# Reading a nanobody's interface with a TfoX domain

The target is a TfoX N-terminal domain-containing protein from Bacteroidota, possibly just one domain of it. Its binding site spans several strands and their neighbouring loops.

Target sequence: MKISLLKAFFAKFNSKNYFMAYSTDLADRIRERLSEVAGIEVSEKKMFSGLSFLVNGKMCINVSHDNLMCRYDPDLEEEVSEKNGFLPMMMKGKQLKGYCYVEPAGFQKPDDFEYWIKICLEYNSIAKASKKK

Starting nanobody: QLQLVESGGGLVQPGGSLRLSCEASGSDALIPDMAWYRQAPGKQRELVAWIFINGITNYADSVKGRFTISRDNAKNTVYLQMNSLRPEDTAIYYCAAWNILSGIVDTHWGKGTPVTVSS

Folding the sequences together gives this model.
């Protein structure tokens, strides 16, 4: 048995046994979709309960546990709040517009997943990099 | 500026209980998820329990069934109820929060509260 094949098997086995605080399958799905977008720079930042995808240096869409965490144009709040799987982001008892979680039921279908990706990318493209100086 | 202030640590006998509190202040910060970490002497800091803003919780295997995390979203406060404490739970316990409001995603840390479990 070749050492390289055994190392690959061991690495794959260990990665599947490693405790992750967030869905790596969802993260892979986002990563693949963002890689298809021309003309953007994507970076990732791992947090204790999630993974943030930054597009052109600005937070675009995140994985939080098994949910999406989306940043979108607050003017879309009425439309967004009616989508399946929408969970409002509450801060000190008040809903924070322009941010939400989306439960898995809201992005399992490709068209639904694409909806969330697109509104996050659209907002990201028109939002200025705040606090540059 | 986001600040995290822990309280409730102390000395307790094995089998005892402690309740830790962590209050997040800095009203312009969005704090969707909060967590407890701990660091025992000579060891790396490890994630113990975390809670999403919507109340979903998760735990390290070493504390499941003994520790309970909860939060009060109106106060941006997270709690850790620690029951059936063991000497191996001795550590400095740190509150952590995931801040995303500034357009920068970062983990913010409290200064820690020491917990000692010994007879």
């Amino acid at each position: 048995m070749k050492i390289s094949l055994l190392k690959a098997f061991f690495a794959k086995f260990n990665s599947k046994n490693y405790f992750m605080a967030y869905s790596t399958d969802l993260a892979d799905r986002i990563r693949e979709r963002l890689s298809e977008v021309a003309g953007i720079e994507v970076s990732e930042k791992k947090m204790f309960s999630g993974l943030s995808f930054l597009v052109n240096g600005k937070m675009c869409i995140n994985v939080s546990h098994d949910n999406l965490m989306c940043r979108y144009d607050p003017d879309l709040e009425e439309e967004v709040s009616e989508k399946n799987g929408f969970l409002p982001m509450m801060m000190k008892g008040k809903q924070l517009k322009g941010y939400c979680y989306v439960e898995p039921a809201g992005f399992q279908k490709p068209d639904d997943f694409e909806y969330w990706i697109k509104i996050c990318l659209e907002y990201n493209s028109i939002a200025k990099a705040s606090k540059k100086k | 500026q986001l600040q995290l202030v822990e309280s409730g640590g102390g000395l307790v006998q094995p089998g005892g209980s402690l309740r830790l509190s962590c209050e997040a202040s800095g009203s312009d910060a969005l704090i969707p998820d909060m967590a407890w970490y701990r660091q025992a002497p000579g060891k790396q800091r490890e994630l113990v329990a975390w809670i999403f803003i919507n109340g979903i919780t998760n735990y390290a295997d070493s504390v499941k069934g003994r520790f309970t995390i909860s939060r009060d979203n109106a106060k941006n406060t997270v709690y850790l109820q620690m029951n059936s404490l063991r000497p191996e739970d001795t550590a400095i316990y740190y509150c952590a929060a995931w801040n995303i409001l500034s357009g920068i995603v970062d983990t913010h840390w409290g200064k820690g509260t020491p917990v000692t479990v010994s007879s």

All structures and outcomes here are computed predictions, with no experimental confirmation. Residues are numbered sequentially along each chain, not by an antibody scheme. Each mutant alters the binder and is compared with the current lead, initially the starting nanobody.

## 1. A29M+D33S

Does A29M+D33S reduce the binder's predicted affinity? Yes, it does. In the lead's CDR1, A29 grazes target M91, while D33 rests against target F48 and S49 and hydrogen-bonds to the latter. The mutant cannot be placed reliably. Losing D33's contacts is a plausible cause, though neither mutation is isolated.

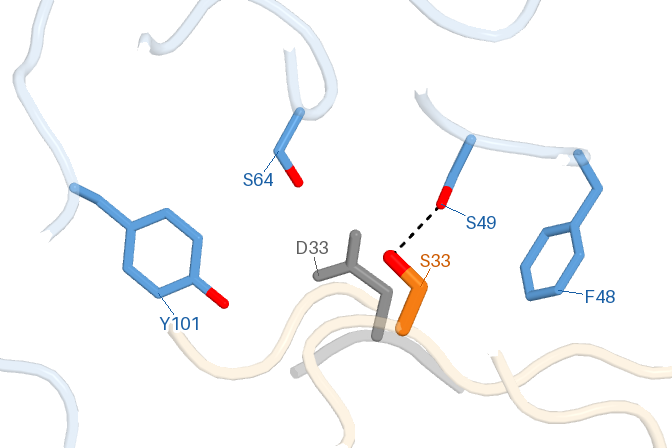
D33S, with the old side chain gray, the new one orange, and target F48 and S49 blue. Throughout, dashed lines are the polar contacts of just the one model drawn; some don't hold up in repeat predictions, and the text doesn't count them.

## 2. W98N

Does W98N favour binding or disfavour it? It is predicted to favour it, and becomes the current lead. The CDR3 tryptophan touches target M47, F48, G50 and N62; asparagine keeps only M47 and F48, and the binder shifts. A smaller side chain may let it settle more comfortably.

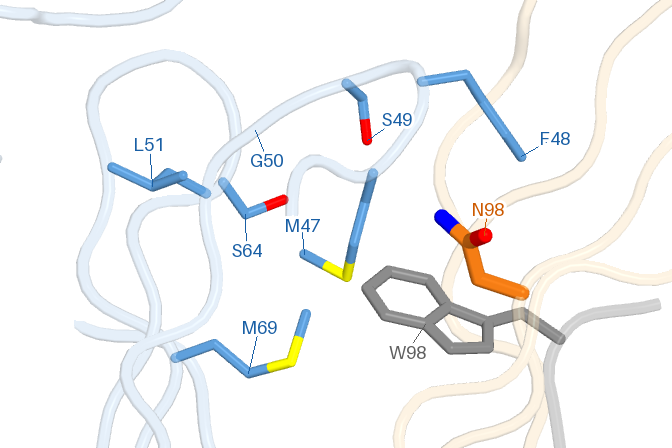
W98N beside target M47, F48 and G50.

## 3. D33N+N54D

Is D33N+N54D an improvement over the current lead? No, it is a large predicted step backward, without a dependable pose. In the lead, CDR2's N54 only brushes target L87, whereas D33 hydrogen-bonds to target S49. Asparagine preserves aspartate's shape, so the charge at 33 may matter, although N54D could contribute.

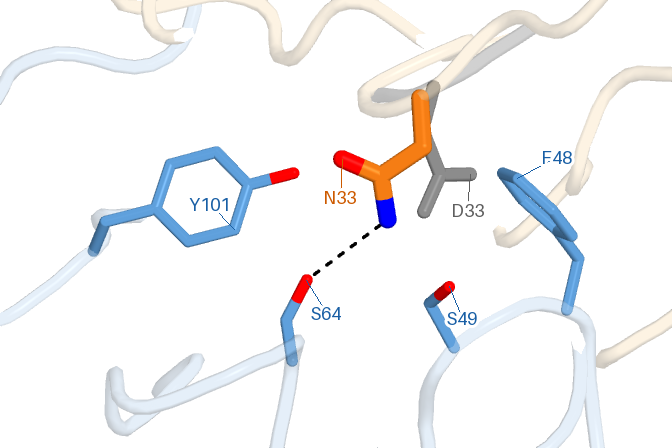
D33N beside target F48 and S49.

## 4. I104P

Is I104P an improvement or a regression? A predicted regression. CDR3's I104 has no steady partner, and proline hardly reaches target L54. The binder shifts, losing G103's backbone hydrogen bond with target M59 and packing against target M89 and S52, though W50 gains target A21. Proline's rigid ring probably distorts the loop.

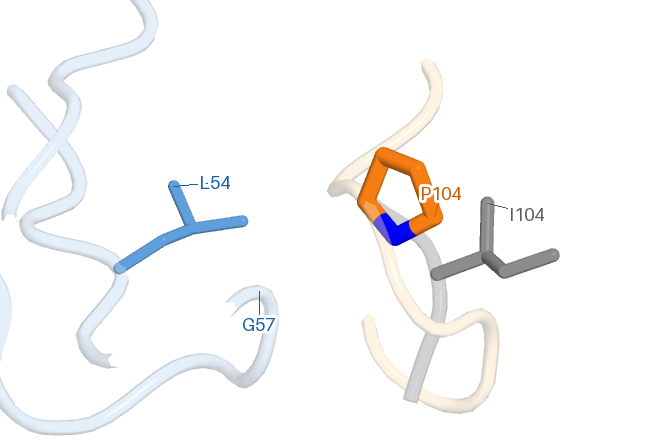
I104P near target L54 and G57, with the old binder overlaid on the new pose.

## 5. I104Y

Does I104Y reduce predicted affinity? No, it leaves it about the same, and the lead stays. Tyrosine reaches target G57 and A129 and hydrogen-bonds to target K131's backbone. However, binder I100 loses target M89, and V105 loses target S52 and M59, so gains and losses may cancel.

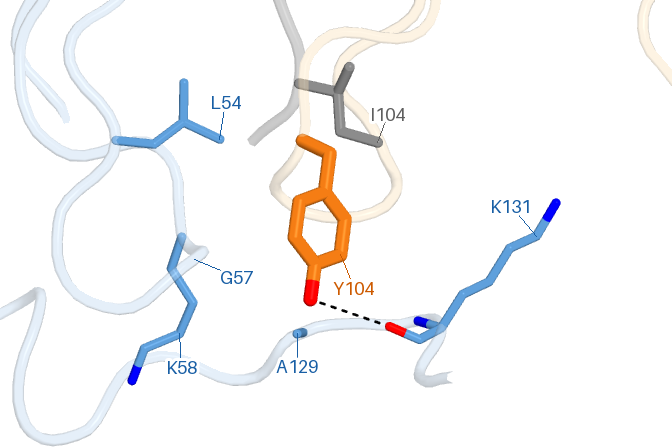
I104Y among target G57, A129 and K131.

## 6. L101F+V105M

Does L101F+V105M favour binding or disfavour it? The prediction disfavours it. In CDR3, position 101 exchanges a faint touch on target Y99 for packing on target K133. Position 105 keeps its backbone bond to target K45 but trades target S52 for M69. Elsewhere, binder L30 loses target Y99 and I100 swaps target M89 for M69, possibly a poorer hydrophobic fit.

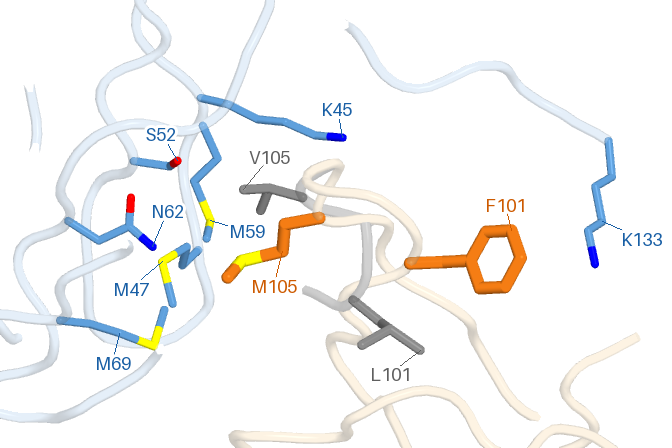
L101F+V105M with target K45, M47, M69 and K133.

## 7. A96F+V105M

Does A96F+V105M improve on the current lead? No, predicted binding is far worse, and no trustworthy pose emerges. The lead's A96, at the base of CDR3, lies against target F48. Since mutant 6 holds a pose with V105M, crowding by the new phenylalanine is the likelier problem.

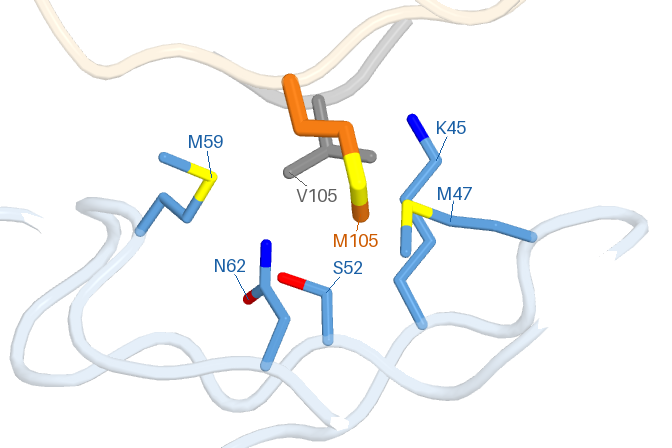
V105M overlaid on the lead's pose, near target K45, M47 and M59.

## 8. G103D

Is G103D an improvement or a regression? A regression, as modelled. The CDR3 aspartate forms a salt bridge with target R71 and touches target K58 and A129. But glycine's backbone bond with target M59 disappears, along with CDR3 packing on target M89, Y99 and S52. The charge pair apparently cannot repay those losses.

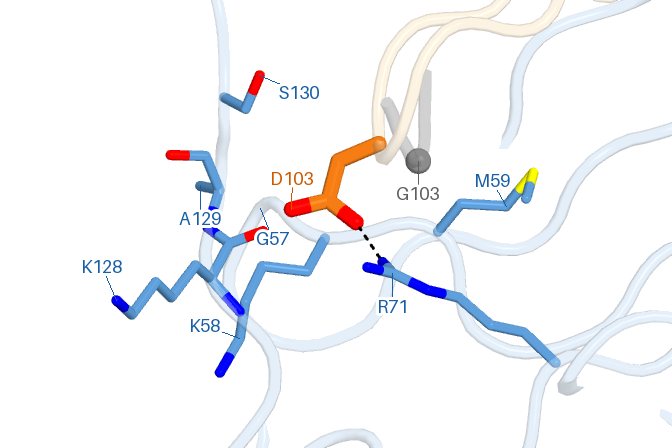
G103D near target K58, M59 and R71.

## 9. D33S+N54Y

Does D33S+N54Y reduce predicted affinity? Yes, sharply. Serine shortens and neutralises the side chain facing target F48 and S49, while tyrosine adds bulk near target L87. The new contacts are too uncertain to read, but suspicion again falls on replacing binder D33.

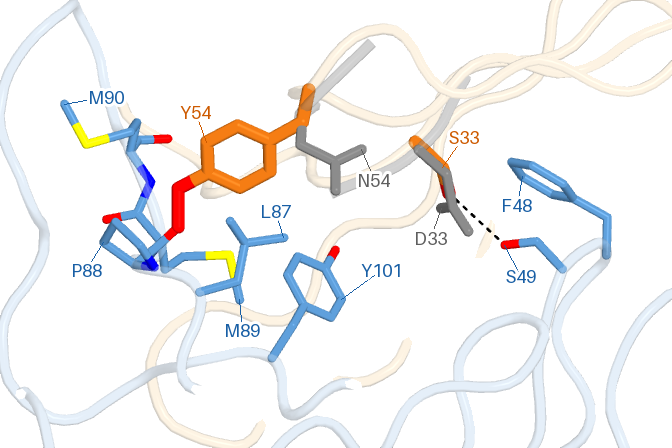
D33S+N54Y with target F48, S49 and L87.

## 10. L30T

Does L30T favour binding or disfavour it? It is predicted to disfavour it. CDR1's leucine nestles among target M89, M91, L96 and Y99; threonine retains only M91. Despite gains elsewhere, binder P32, I53 and I100 also lose contacts. Threonine seems too short and polar for this greasy patch.

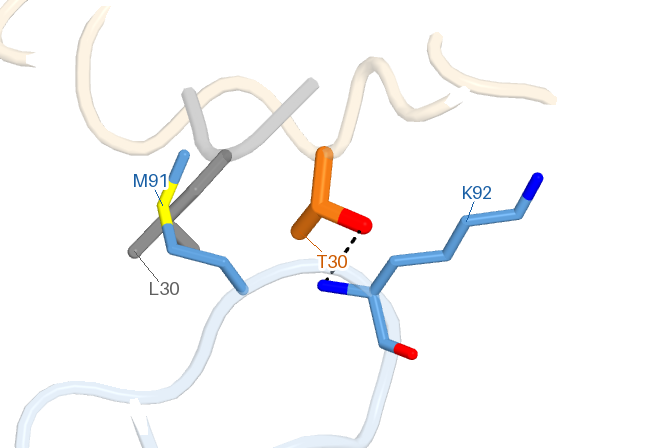
L30T near target M91 and K92, with the old binder overlaid on the new pose.

## 11. N58V+A96F

Is N58V+A96F an improvement over the current lead? No, it is a large computed setback, with no reliable placement. In the lead, CDR2's N58 touches target M20, and A96 touches target F48. Both A96F mutants fare alike, which supports crowding without clearing N58V.

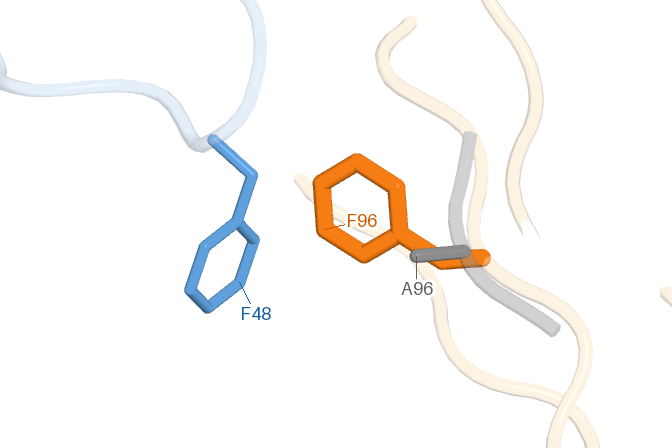
A96F beside target F48.

## 12. D33Q+I104N

Is D33Q+I104N an improvement or a regression? A large predicted regression, leaving the pose unresolved. Binder I104 has no steady contact to lose, so the longer, neutral glutamine facing target F48 and S49 is the stronger suspect.

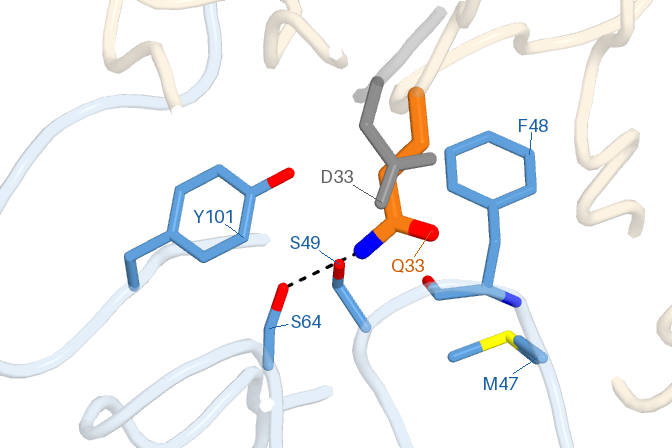
D33Q beside target M47, F48 and S49.

## 13. F52T+I100L

Does F52T+I100L reduce predicted affinity? No, it raises it greatly, and both mutations carry forward. In CDR2, phenylalanine's packing on target S64 gives way to light touches on target S49, S64 and Y101. In CDR3, leucine keeps target M59 but drops M89 and Y99.

The binder shifts, shedding some other packing, while P32 reaches target M47 and D33 gains hydrogen bonds to the backbone of target F48 and S49. That closer grip on the loop may explain the gain, which neither mutation can claim alone.

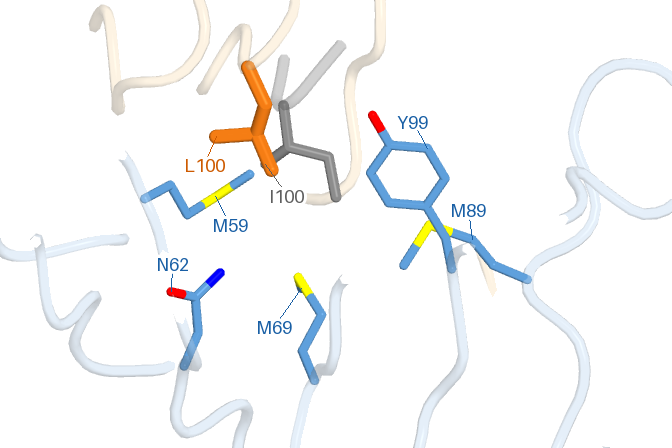
I100L among target M59, M89 and Y99.

## 14. A29F+V105W

Does A29F+V105W favour binding or disfavour it? The prediction goes against it. Binder F29 rests on target M91, which alanine only skims. Binder W105 keeps packing on target K45 and M47 and adds S52, but loses valine's backbone bond to K45. Its bulk may push the backbone out of reach.

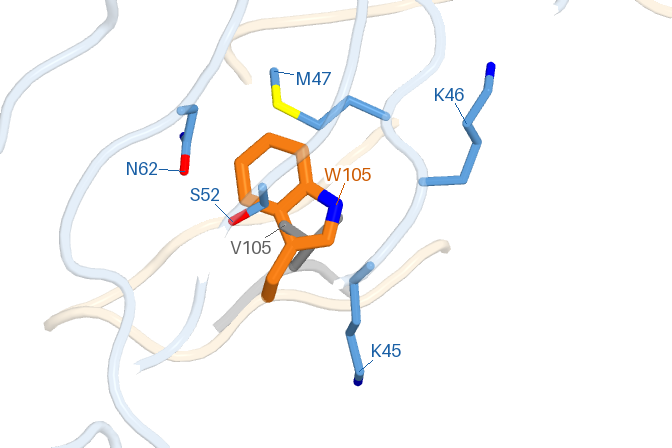
V105W beside target K45, M47 and S52.

## 15. P32N+I53V

Is P32N+I53V an improvement over the current lead? No, it is predicted to be on par and is not kept. Binder position 32 trades packing on target M47 and M69 for a hydrogen bond to target Y101. Position 53 keeps target Y101 and adds M91. The exchange appears roughly even.

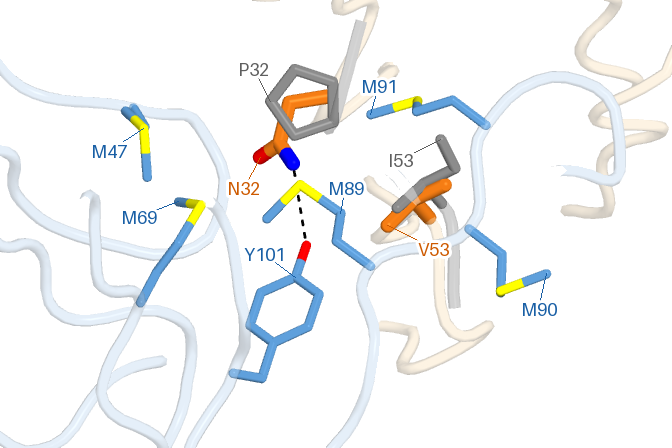
P32N+I53V with target M47, M69, M91 and Y101.

## 16. N98D+G103W

Is N98D+G103W an improvement or a regression? Neither; predicted binding is similar, so the lead stands. Binder D98 retains a hydrogen bond to target F48's backbone but loses target M47. Binder W103 preserves the backbone bond with target M59 and adds target K58, R71, Y123 and A127. Losses elsewhere, including D33's bond to target F48, may offset this packing.

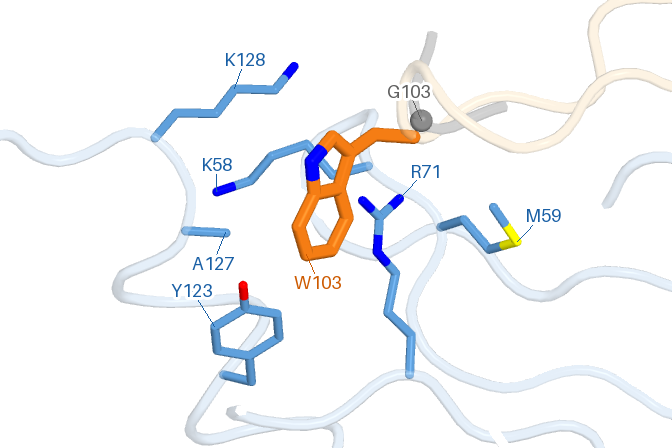
G103W among target K58, M59, R71 and Y123.

## 17. L100I+S102G

Does L100I+S102G reduce predicted affinity? No, it raises it, and this mutant takes the lead. Restored isoleucine touches target Y99 as well as M59, and binder L30 regains target M89. Position 102 makes only glancing contacts, with target S130 before and target K58 and R71 after. Better hydrophobic packing or glycine's flexibility could be responsible.

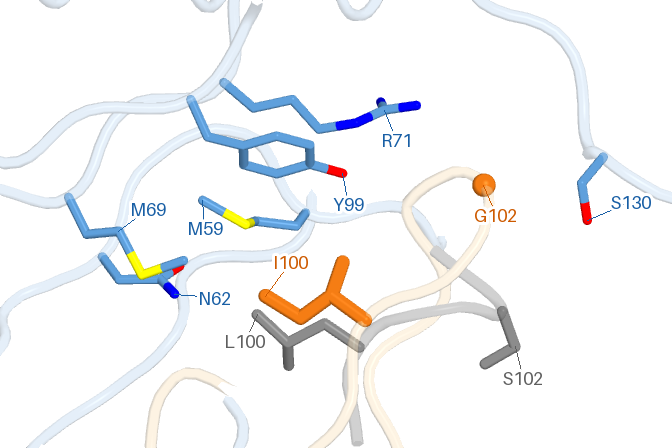
L100I+S102G with target M59, R71, Y99 and S130.

## What this target wants

The best design is mutant 17, carrying F52T+W98N+S102G relative to the start. It has a confidently modelled interface and far better predicted binding.

Final sequence: QLQLVESGGGLVQPGGSLRLSCEASGSDALIPDMAWYRQAPGKQRELVAWITINGITNYADSVKGRFTISRDNAKNTVYLQMNSLRPEDTAIYYCAANNILGGIVDTHWGKGTPVTVSS

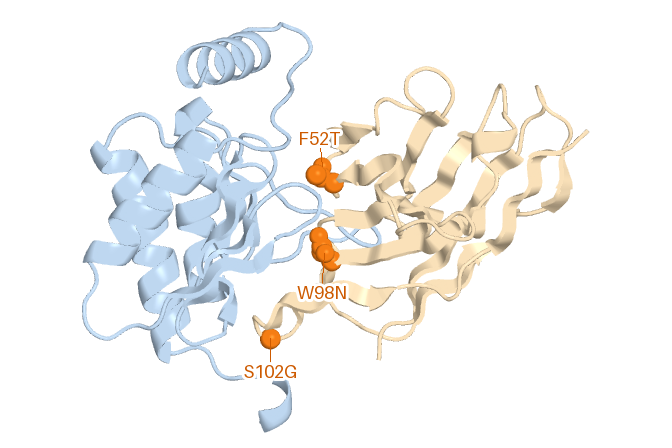
The final complex, with the target pale blue, the binder pale orange and side chains differing from the start as orange spheres.

The predictions favour a close fit around target F48 and S49. Binder A35, Y37, W50, A96 and N98 surround the phenylalanine, while D33, W50 and N98 hydrogen-bond to that loop. Position 98 does better with asparagine than tryptophan. Every mutant replacing D33 or enlarging A96 fares worse, though each also carries another mutation.

They also favour hydrophobic side chains on the neighbouring surface: leucine at binder 30 for target M89, L96 and Y99, and isoleucine or leucine at 100 for target M59. Small residues at binder 52 and 102 accompany gains, but are never tested alone.

Finally, they favour preserving CDR3's backbone hydrogen bonds, from 103 to target M59 and from V105 to target K45. Avoid aspartate at 103, proline at 104 and probably larger residues at 105. Extra contacts alone do not reliably improve predicted binding.